Engineer: The target is the CutA divalent cation tolerance homolog from a bird (Aves), possibly one domain of it, and the binder is a nanobody. Residues are numbered sequentially along each chain.

Target sequence: MAADAYVPGSLAAAFVTCPNETVAKELARAMVEKRLAACVNIVPRVTSIYEWKGKVEEDSEVLLMIKTRSSRIPALAEFVRSAHPYEVAEVIAVPVEQGNAPYLRWVQDAVPE

Starting nanobody, the first parent sequence: QVQLVESGGGLVQAGGSLRLSCAASERLPLGWTVGWFRQAPGKEREFVAAIRLAFGSTDYADSVKGRFTISRDNNKNTISLQMNSLKPEDTAVYYCAAKPKSERHGGGSRFVHWGQGTQVTVSS

Backbone model:
């Protein structure tokens, strides 16, 4: 294996929904500052449709897409659990299968194992 | 049960300052928000200021921006409202309130823990 070869799944894209842009920016900034994420993209308007206590609800939310190491997901989830204004906040992730090498390396350099 | 107790109210001349304090009976979780509201005679209760406990970010009603400052004290069980450049229009009962985390993900939460209030009277 070459020294700079990417190991599929060693990085992840994680997703967190927020009630508004203010909360989203606060969490995103903290994630980058704590080196829990290399980058957090903020998608300013998503519609969330789900069932709650027998009724279908519709809410306007803000989505965080978080690029980080898969090994950091447990710490990221704990940070969200502690700081997020939802009792059961969403933190789910998908493995990064592949990407362009300079960007993948940049993410690795930004986030310690 | 979380209990909130306000203090620091009183009579002050226009242009003066007061510092209100809100003591919580227990440490509030970081995902909570603490706010100040006020109610003048014959009017609906209105939002004044809030602080999100996780990172200390703040929000203010337009009528008080630049004059009032909400902050957490060192022990983090106390939230203060520094009120400067007071006007007769600021006369009201001031309430401390806390908004817990939302049980419904994707939904809002409400301020559900309220103090008894402290009177602020601004004379001309």
């Amino acid at each position: 294996m070459a020294a700079d070869a990417y190991v599929p799944g060693s990085l992840a894209a994680a997703f967190v929904t927020c009630p508004n842009e203010t909360v989203a920016k606060e969490l995103a900034r903290a994630m980058v500052e704590k080196r829990l994420a290399a980058c957090v993209n903020i998608v300013p308007r998503v519609t969330s449709i789900y069932e709650w206590k027998g009724k279908v609800e519709e809410d306007s939310e803000v989505l965080l897409m978080i690029k980080t190491r898969s090994s950091r997901i447990p710490a990221l989830a704990e940070f969200v659990r502690s700081a997020h204004p939802y009792e059961v906040a969403e933190v789910i992730a998908v493995p990064v299968e592949q990407g362009n090498a300079p960007y993948l390396r940049w993410v690795q350099d930004a986030v310690p194992e | 049960q979380v209990q909130l107790v306000e203090s620091g109210g009183g009579l002050v001349q226009a242009g003066g300052s007061l510092r209100l304090s809100c003591a919580a009976s227990e440490r509030l979780p970081l995902g909570w928000t603490v706010g100040w509201f006020r109610q003048a005679p014959g009017k609906e209760r209105e939002f004044v200021a809030a602080i999100r406990l996780a990172f200390g970010s703040t929000d203010y009603a337009d009528s008080v921006k630049g004059r009032f400052t909400i902050s957490r004290d060192n022990n983090k069980n106390t939230i203060s409202l520094q009120m400067n450049s007071l006007k007769p229009e600021d006369t009201a009962v001031y309430y401390c309130a806390a908004k817990p985390k939302s049980e419904r993900h994707g939904g809002g939460s409400r301020f559900v823990h309220w103090g008894q209030g402290t009177q602020v009277t601004v004379s001309s």

Every structure and binding outcome discussed here comes from a prediction model, not from an experiment.

Round 1 is Arg52→Trp + Ser102→Ala. In CDR2, Arg52 forms a salt bridge with the target's Glu26. In CDR3, Ser102 makes backbone-to-backbone hydrogen bonds with target residues Pro85 and Glu87. True or false: this pair is predicted to make the nanobody a weaker binder of CutA?

Analyst: True; the predicted binding is far weaker, so the parent sequence stands. The model offers no dependable view of the new contacts. Tryptophan has no charge to offer Glu26, which may be part of the loss, but the two replacements can't be separated.

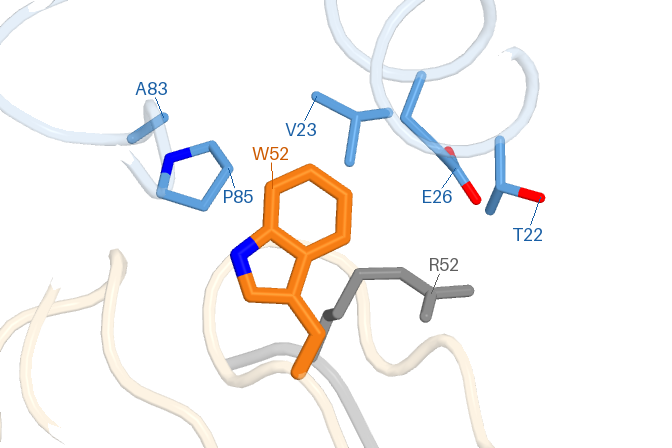
Close-up of Arg52→Trp, old side chain gray and new one orange, with target residues Thr22, Val23, Glu26, Ala83 and Pro85 in blue. Throughout, dashed lines are the polar contacts of just the one model drawn; the text goes by what most predictions agree on, which may be fewer bonds.

Engineer: Round 2 stays in CDR3: Lys101→Asn + Arg104→Tyr + Gly107→Met. The Lys101 side chain hydrogen-bonds to the backbone of the target's Arg81 and lies against Pro85, Tyr86 and Glu87. Arg104 sits on Tyr50, Trp52 and Glu57, with salt bridges to Glu57 and Asp59. Gly107 only grazes Tyr50, Asp59 and Tyr86. How would you categorise the trio: affinity-enhancing, affinity-reducing or affinity-neutral?

Analyst: Affinity-reducing by prediction, and strongly so. The new interface isn't resolved with any confidence. Two positive charges are removed opposite an acidic stretch of the target, a plausible cause, though no single replacement can be blamed.

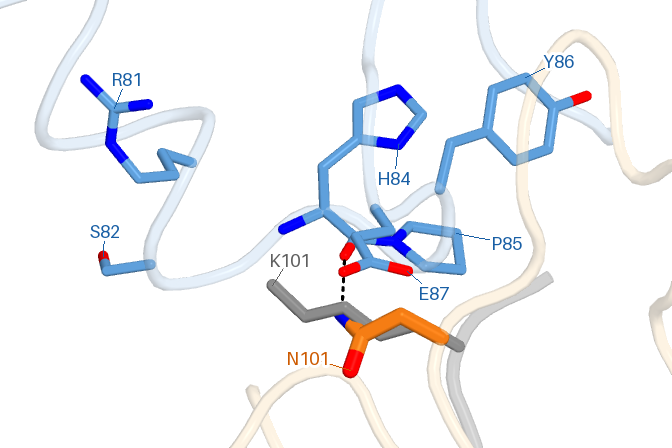
Close-up of Lys101→Asn, with target residues Arg81, Ser82, His84, Pro85, Tyr86 and Glu87.

Engineer: Round 3 is Ser57→Glu + Ser102→Arg + Gly106→Lys. Ser57, in CDR2, hydrogen-bonds to the target's Glu26 and rests against it. Ser102 has its backbone pairing with Pro85 and Glu87, and the Gly106 backbone hydrogen-bonds to Tyr86. How is this variant expected to fare against the parent sequence?

Analyst: Much worse, according to the model, and its contacts can't be read reliably. Glu57 would place a negative charge beside the target's own Glu26, so repulsion may contribute. The other two replacements could matter just as much.

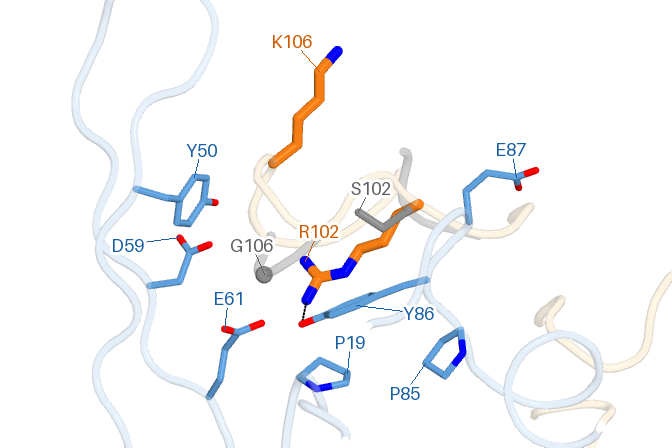
Close-up of Ser102→Arg and Gly106→Lys, with target residues Pro19, Tyr50, Asp59, Glu61, Pro85, Tyr86 and Glu87.

Engineer: Round 4 combines Arg52→Tyr + Arg104→Tyr + Gly106→Val. The old residues supply the Glu26 salt bridge, the Glu57 and Asp59 salt bridges with packing on Tyr50 and Trp52, and the backbone hydrogen bond to Tyr86, in that order. True or false: the model expects a stronger binder?

Analyst: False; it expects a far weaker one, and gives no trustworthy placement for the new side chains. The variant gives up two arginines that face target acids, which probably hurts, but the share owed to each position is unknown.

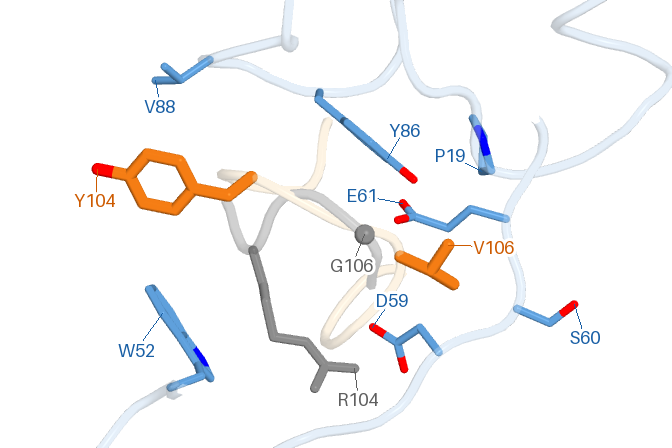
Close-up of Arg104→Tyr and Gly106→Val, with target residues Pro19, Trp52, Asp59, Ser60, Glu61, Tyr86 and Val88.

Engineer: Round 5 is Arg52→Tyr + His105→Arg + Gly107→Ser. Arg52 still holds Glu26. His105, in CDR3, hydrogen-bonds to Tyr50 through its backbone and leans on Tyr86. Gly107 has only faint contacts. Which category does the prediction give?

Analyst: Affinity-enhancing, so all three replacements enter the parent sequence. Tyr52 now hydrogen-bonds to the backbone of the target's Ala83 and packs against Pro85. Arg105 keeps the backbone bond to Tyr50, touches Tyr50 and Tyr86, hydrogen-bonds to Thr17, and forms salt bridges with Glu61 and Glu90. Ser107 merely grazes Asp59. There are costs: Phe55 leaves Ala30, Ser57 loses its hydrogen bond to Glu26, and Arg104 loses its salt bridge with Asp59. The new charge pairing at 105 is a likely contributor, though the three arrive together.

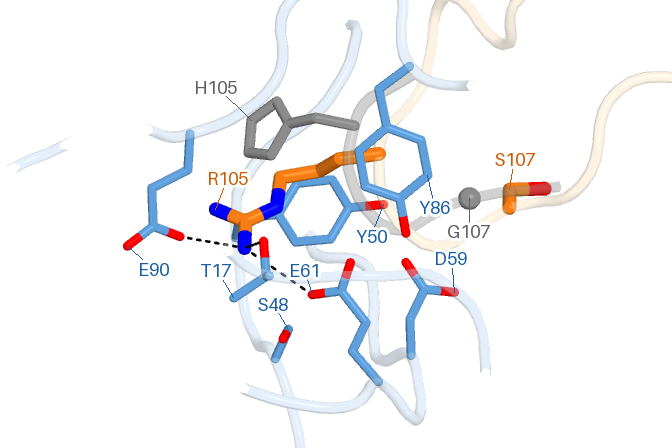
Close-up of His105→Arg and Gly107→Ser, with target residues Thr17, Ser48, Tyr50, Asp59, Glu61, Tyr86 and Glu90.

Engineer: Round 6 is a single replacement, Lys101→Met. The lysine side chain now hydrogen-bonds to the backbone of both Arg81 and His84 on the target, and packs on Pro85, Tyr86 and Glu87. How is the variant predicted to compare with the parent sequence?

Analyst: It is predicted to fare far worse, and the model can't settle on an interface. Methionine is of similar length but uncharged, and can't replace lysine's hydrogen bonding, which is the likely problem.

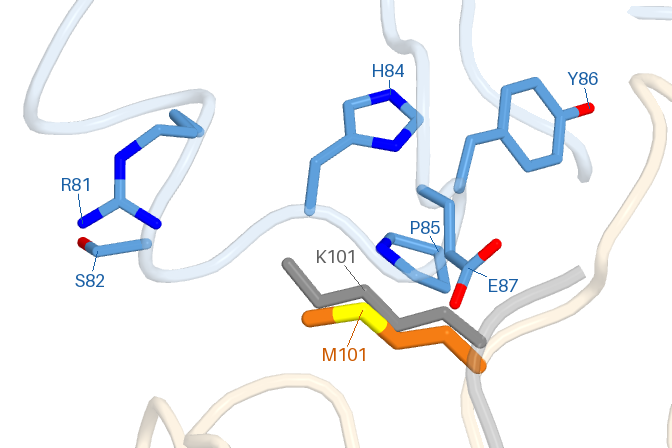
Close-up of Lys101→Met, with target residues Arg81, Ser82, His84, Pro85, Tyr86 and Glu87.

Engineer: Round 7 is Arg105→His, which restores the starting residue at that position alone. Arg105 has the Glu61 and Glu90 salt bridges, the hydrogen bonds to Thr17 and Tyr50, and packing on Tyr50 and Tyr86. True or false: a weaker binder is predicted?

Analyst: True; weaker, though not by the wide margin of some other rounds. His105 hydrogen-bonds to Glu61 and touches Glu61 and Tyr86, but has no contact with Glu90. Nearby, Glu103 gains a salt bridge with the target's Lys53 while Arg104 loses the one with Glu57. Arginine's longer, firmly charged side chain probably suits this acidic spot better. Arg105 stays.

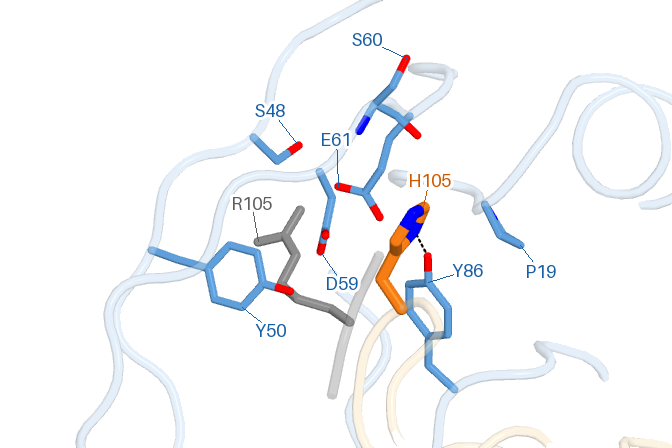
Close-up of Arg105→His, with target residues Pro19, Ser48, Tyr50, Asp59, Ser60, Glu61 and Tyr86.

Engineer: Round 8 brings in CDR1: Leu30→Tyr + Gly31→Tyr + Arg105→Met. Leu30 brushes the target's Ser82, and Gly31 lightly meets Ser82, Ala83, His84 and Pro85. Arg105 has the contacts just described. Enhancing, reducing or neutral?

Analyst: Affinity-reducing in the prediction, by a large margin, with no clear new interface. Methionine can't form salt bridges with Glu61 and Glu90, a probable factor. Whether the two bulky tyrosines also do harm can't be told from this combination.

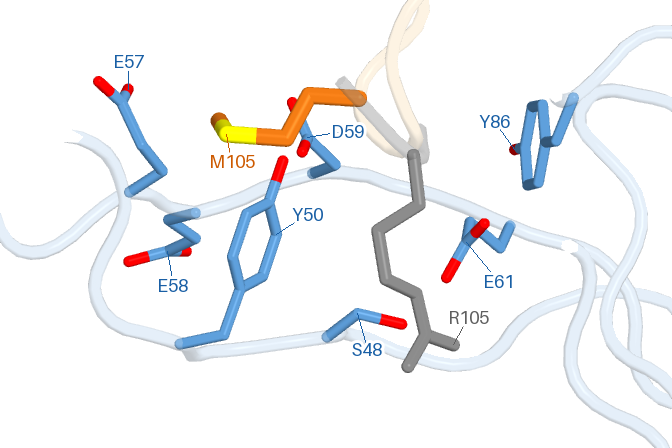
Close-up of Arg105→Met, the variant laid onto the earlier design's pose, with target residues Ser48, Tyr50, Glu57, Glu58, Asp59, Glu61 and Tyr86.

Engineer: Round 9 is Ser57→Arg alone. In the current parent sequence, Ser57 has just a glancing contact with the target's Glu26. How does the variant fare, in the model's view?

Analyst: It is predicted to fare better, and Arg57 joins the parent sequence. The arginine packs on Thr22 and Glu26 and forms a salt bridge with Glu26, so opposite charge is the natural explanation. Other contacts appear too: Gly31 pairs backbone to backbone with Ser82, Arg104 regains its salt bridge with Asp59, and Arg105 reaches Thr17.

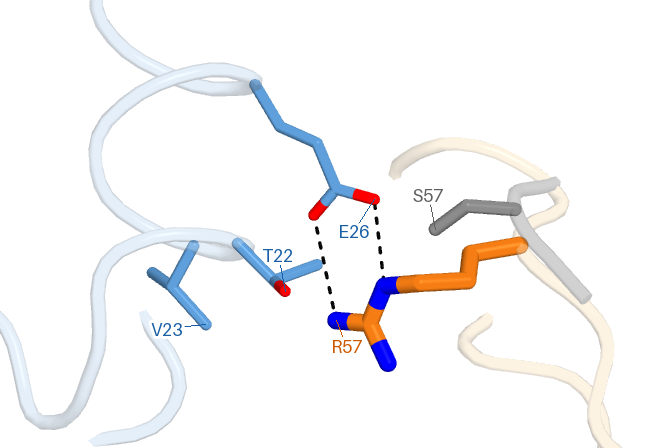
Close-up of Ser57→Arg, with target residues Thr22, Val23 and Glu26.

Engineer: Round 10 is Arg57→Ser + Arg105→Tyr. That touches the Glu26 salt bridge at 57, and at 105 the salt bridges to Glu61 and Glu90 along with the contacts to Thr17, Tyr50 and Tyr86. True or false: the pair is predicted to strengthen binding?

Analyst: False; predicted binding becomes far weaker. Ser57 hydrogen-bonds to Glu26, while Tyr105 packs on Tyr50 and Trp52 and its backbone hydrogen-bonds to Trp52. Arg104 picks up Glu90 but loses its salt bridge with Glu57 and its packing on Trp52, and the Gly31 bond to Ser82 disappears. Ring contacts at 105 apparently don't make up for two lost positive charges.

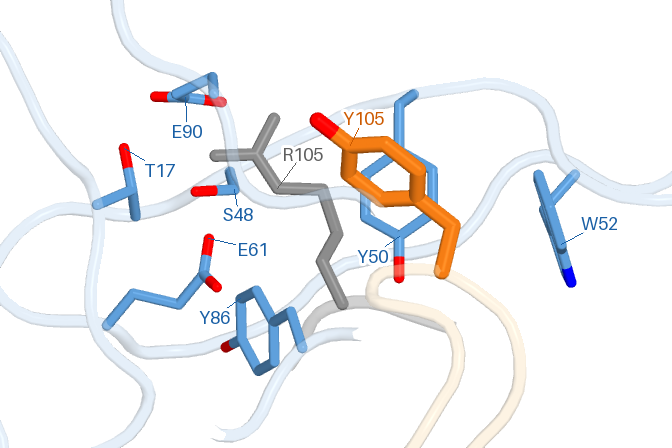
Close-up of Arg105→Tyr, with target residues Thr17, Ser48, Tyr50, Trp52, Glu61, Tyr86 and Glu90.

Engineer: Round 11 is Leu30→His + Arg57→Asn + Arg104→Trp. Leu30 skims Ser82, and Arg57 holds Glu26. Arg104 hydrogen-bonds to Tyr50, packs on Tyr50, Trp52 and Glu57, and has salt bridges to Glu57 and Asp59. Which category?

Analyst: Affinity-reducing, and heavily, by prediction. Trp104 packs on Tyr50, Trp52 and Val88 but can't pair with the acids. Asn57 hardly meets Thr22 and Glu26, and His30 is as peripheral as the leucine. The Gly106 backbone bond to Tyr86 also goes. Losing charge at 57 and 104 is the likeliest reason, with the split between them unknown.

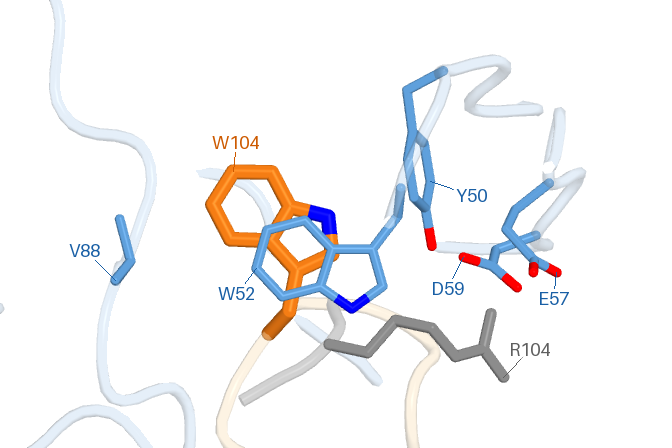
Close-up of Arg104→Trp, with target residues Tyr50, Trp52, Glu57, Asp59 and Val88.

Engineer: Round 12 is Phe55→Ile in CDR2. The phenylalanine packs on Glu26, Leu27, Phe79 and Ala83 of the target. How should this variant compare?

Analyst: Far worse, the model predicts, without a usable picture of Ile55. Isoleucine is also greasy, but it is smaller and has no aromatic ring, so it probably fills this pocket less well.

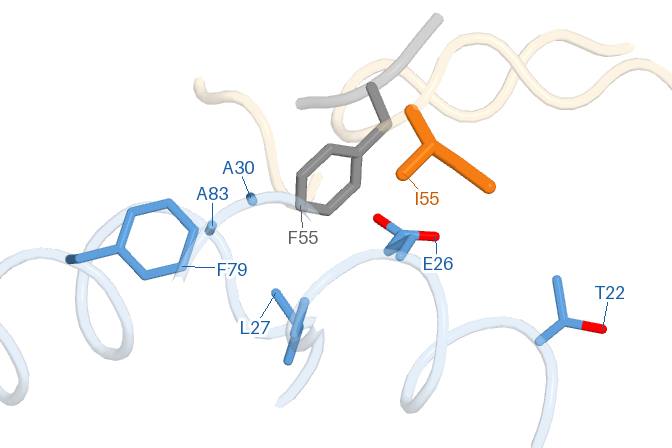
Close-up of Phe55→Ile, with target residues Thr22, Glu26, Leu27, Ala30, Phe79 and Ala83.

Engineer: Round 13 is Ser102→Ala + Val112→Thr. Ser102 provides backbone pairing with Pro85 and Glu87; Val112, late in CDR3, has no lasting target contact. True or false: weaker binding is predicted?

Analyst: True, and much weaker. Yet Ala102 keeps both backbone partners, and Thr112 still touches nothing steadily. The one recorded loss is the Arg104 salt bridge with Asp59. The contacts don't properly account for so large a drop.

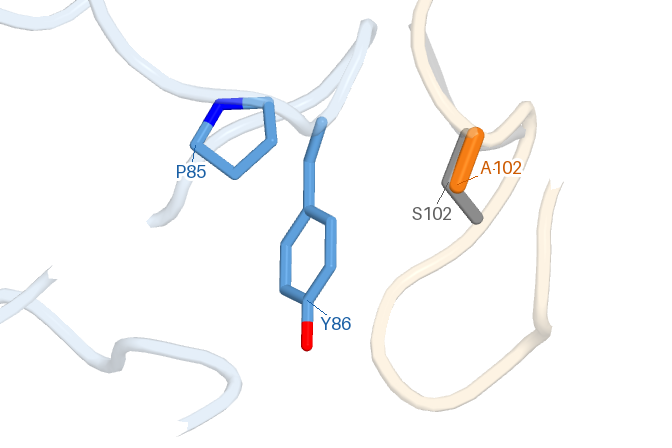
Close-up of Ser102→Ala, with target residues Pro85 and Tyr86.

Engineer: Round 14 is Glu103→Lys + Gly106→Ala. Glu103 lightly touches the target's Trp52 and Glu87, and the Gly106 backbone hydrogen-bonds to Tyr86. Enhancing, reducing or neutral?

Analyst: Affinity-enhancing, on the model's prediction, and both replacements are kept. Ala106 holds the backbone bond to Tyr86 and now packs on Pro19, Asp59 and Glu61. Lys103 has the same light touches as before. Arg105 gives up its packing on Thr17 and its backbone bond to Tyr50. Alanine's small added surface may help, but the pair isn't separated.

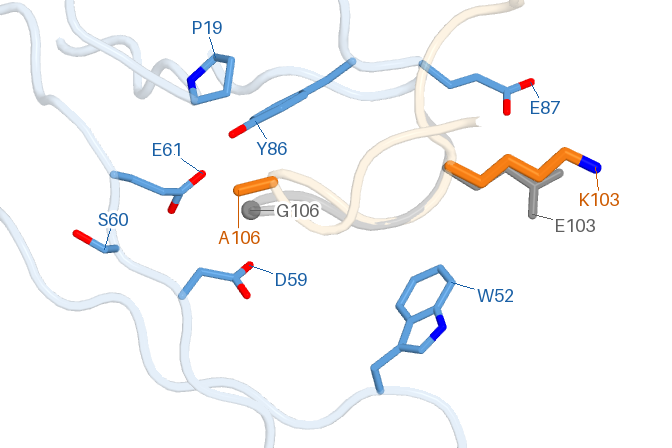
Close-up of Gly106→Ala and Glu103→Lys, with target residues Pro19, Trp52, Asp59, Ser60, Glu61, Tyr86 and Glu87.

Engineer: Round 15 is Leu30→Asp + Arg105→Tyr + Ala106→Gly. Leu30 barely meets Ser82. Arg105 packs on Tyr50 and Tyr86 and pairs with Glu61 and Glu90, while Ala106 has the contacts just listed. How is the trio expected to fare?

Analyst: Much worse, by prediction. Tyr105 packs on Tyr50 and Trp52 without any salt bridge, Gly106 has no steady contact, and Asp30 stays marginal. Lys101 gains a bond to the backbone of Ser82, but Arg104 loses its hydrogen bond to Tyr50 and its contacts with Glu57. The missing charge at 105 is a fair suspect, not an isolated one.

Engineer: Round 16 is Tyr52→Arg, the starting residue again. Tyr52 hydrogen-bonds to the backbone of the target's Ala83 and packs on Pro85. True or false: the prediction favors the arginine?

Analyst: False; it predicts a far weaker binder, with the new contacts left unclear. Arginine lacks the aromatic ring that rests against Pro85, which may explain the preference for tyrosine in this background.

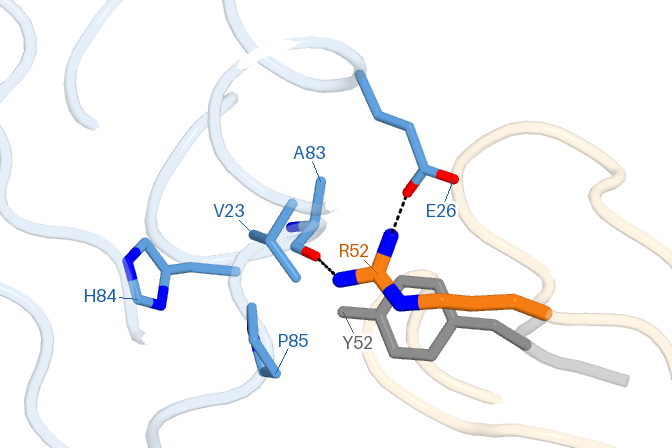
Close-up of Tyr52→Arg, with target residues Val23, Glu26, Ala83, His84 and Pro85.

Engineer: Round 17 is Arg105→Ser by itself, at the residue that packs on Tyr50 and Tyr86 and pairs with Glu61 and Glu90. Your category?

Analyst: Affinity-reducing, with a large predicted loss. Ser105 manages a hydrogen bond to Tyr50, and Lys103 now packs on Trp52. Gly31 loses Ser82, and Arg104 loses its hydrogen bond to Tyr50 and its packing on Glu57. Serine is short and uncharged, so it can't form the salt bridges.

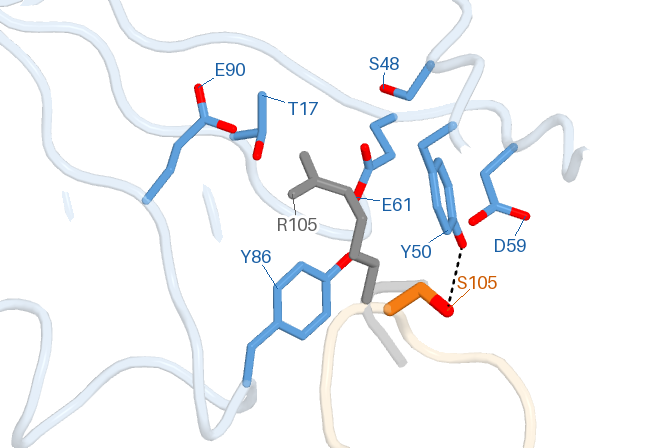
Close-up of Arg105→Ser, with target residues Thr17, Ser48, Tyr50, Asp59, Glu61, Tyr86 and Glu90.

Engineer: Round 18 is Arg105→Lys + Ala106→Thr. The lysine retains the positive charge at 105; Ala106 packs on Pro19, Asp59 and Glu61 and has the backbone bond to Tyr86. How does the pair compare with the parent sequence?

Analyst: It is predicted to be far worse. Lys105 nevertheless keeps both salt bridges and packs on Tyr50, Glu61 and Tyr86. Thr106 hydrogen-bonds to Asp59 but loses Pro19 and the Tyr86 backbone bond. Lys101 gains the Ser82 backbone, and Arg104 no longer packs on Tyr50. These modest shifts don't fully explain the size of the drop.

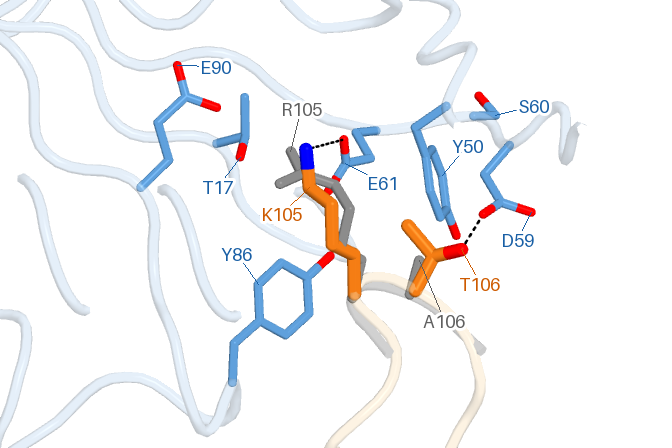
Close-up of Arg105→Lys and Ala106→Thr, with target residues Thr17, Tyr50, Asp59, Ser60, Glu61, Tyr86 and Glu90.

Engineer: Round 19 is Leu30→Pro + Gly31→Val + Arg105→Lys. Leu30 grazes Ser82, Gly31 pairs with Ser82 backbone to backbone, and Arg105 is as before. True or false: a weaker binder is predicted?

Analyst: True; far weaker, and the new contacts can't be placed reliably. Proline and valine both stiffen a backbone, which may disturb CDR1, but Lys105 is changed at the same time.

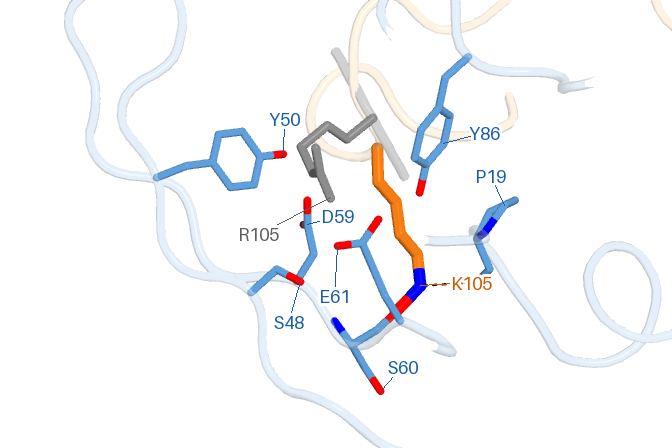
Close-up of Arg105→Lys, with target residues Pro19, Ser48, Tyr50, Asp59, Ser60, Glu61 and Tyr86.

Engineer: Which sequence is the overall best, then?

Analyst: The parent sequence set in round 14. It differs from the start by Arg52→Tyr, Ser57→Arg, Glu103→Lys, His105→Arg, Gly106→Ala and Gly107→Ser, and is predicted to bind far better than the start, with a confidently modelled interface.

Final nanobody: QVQLVESGGGLVQAGGSLRLSCAASERLPLGWTVGWFRQAPGKEREFVAAIYLAFGRTDYADSVKGRFTISRDNNKNTISLQMNSLKPEDTAVYYCAAKPKSKRRASGSRFVHWGQGTQVTVSS

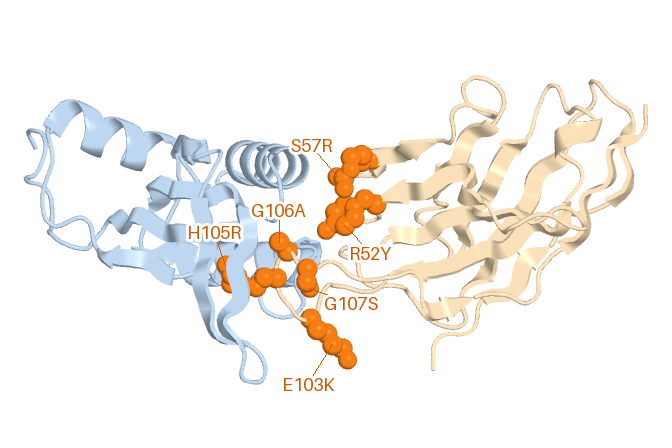
The whole final complex, target pale blue and nanobody pale orange, with the side chains that differ from the start shown as orange spheres.

Engineer: What does this target want from a binder?

Analyst: The predictions favor positive charge where the target is acidic. At 105, arginine beats histidine and serine in single replacements. Tyrosine, methionine and lysine appear only in losing combinations, so lysine's charge alone may not be enough. At 57, arginine facing Glu26 beats serine on its own. Arg104, between Tyr50, Trp52 and the acids Glu57 and Asp59, is best kept; its tyrosine and tryptophan versions all lose, though always in company.

Lys101 should stay, since methionine alone is costly there. Position 55 wants a large aromatic side chain against Leu27, Phe79 and Ala83; isoleucine falls short. Position 52 favors tyrosine over arginine in the improved background, beside Ala83 and Pro85, yet tyrosine also sits in the losing trio of round 4, so it doesn't suffice by itself.

The evidence is softer elsewhere. Small residues look safest at 106, where alanine arrives in a winning pair and lysine, valine and threonine in losing sets. Ser102 is worth keeping, although its contacts don't show why. Gly31 pairs with Ser82 through its backbone, and bulkier residues there appear only in losing combinations. The benefits of Lys103 and Ser107 remain unproven. Above all, avoid trading the arginines that face acids for neutral side chains, or placing a negative charge beside Glu26.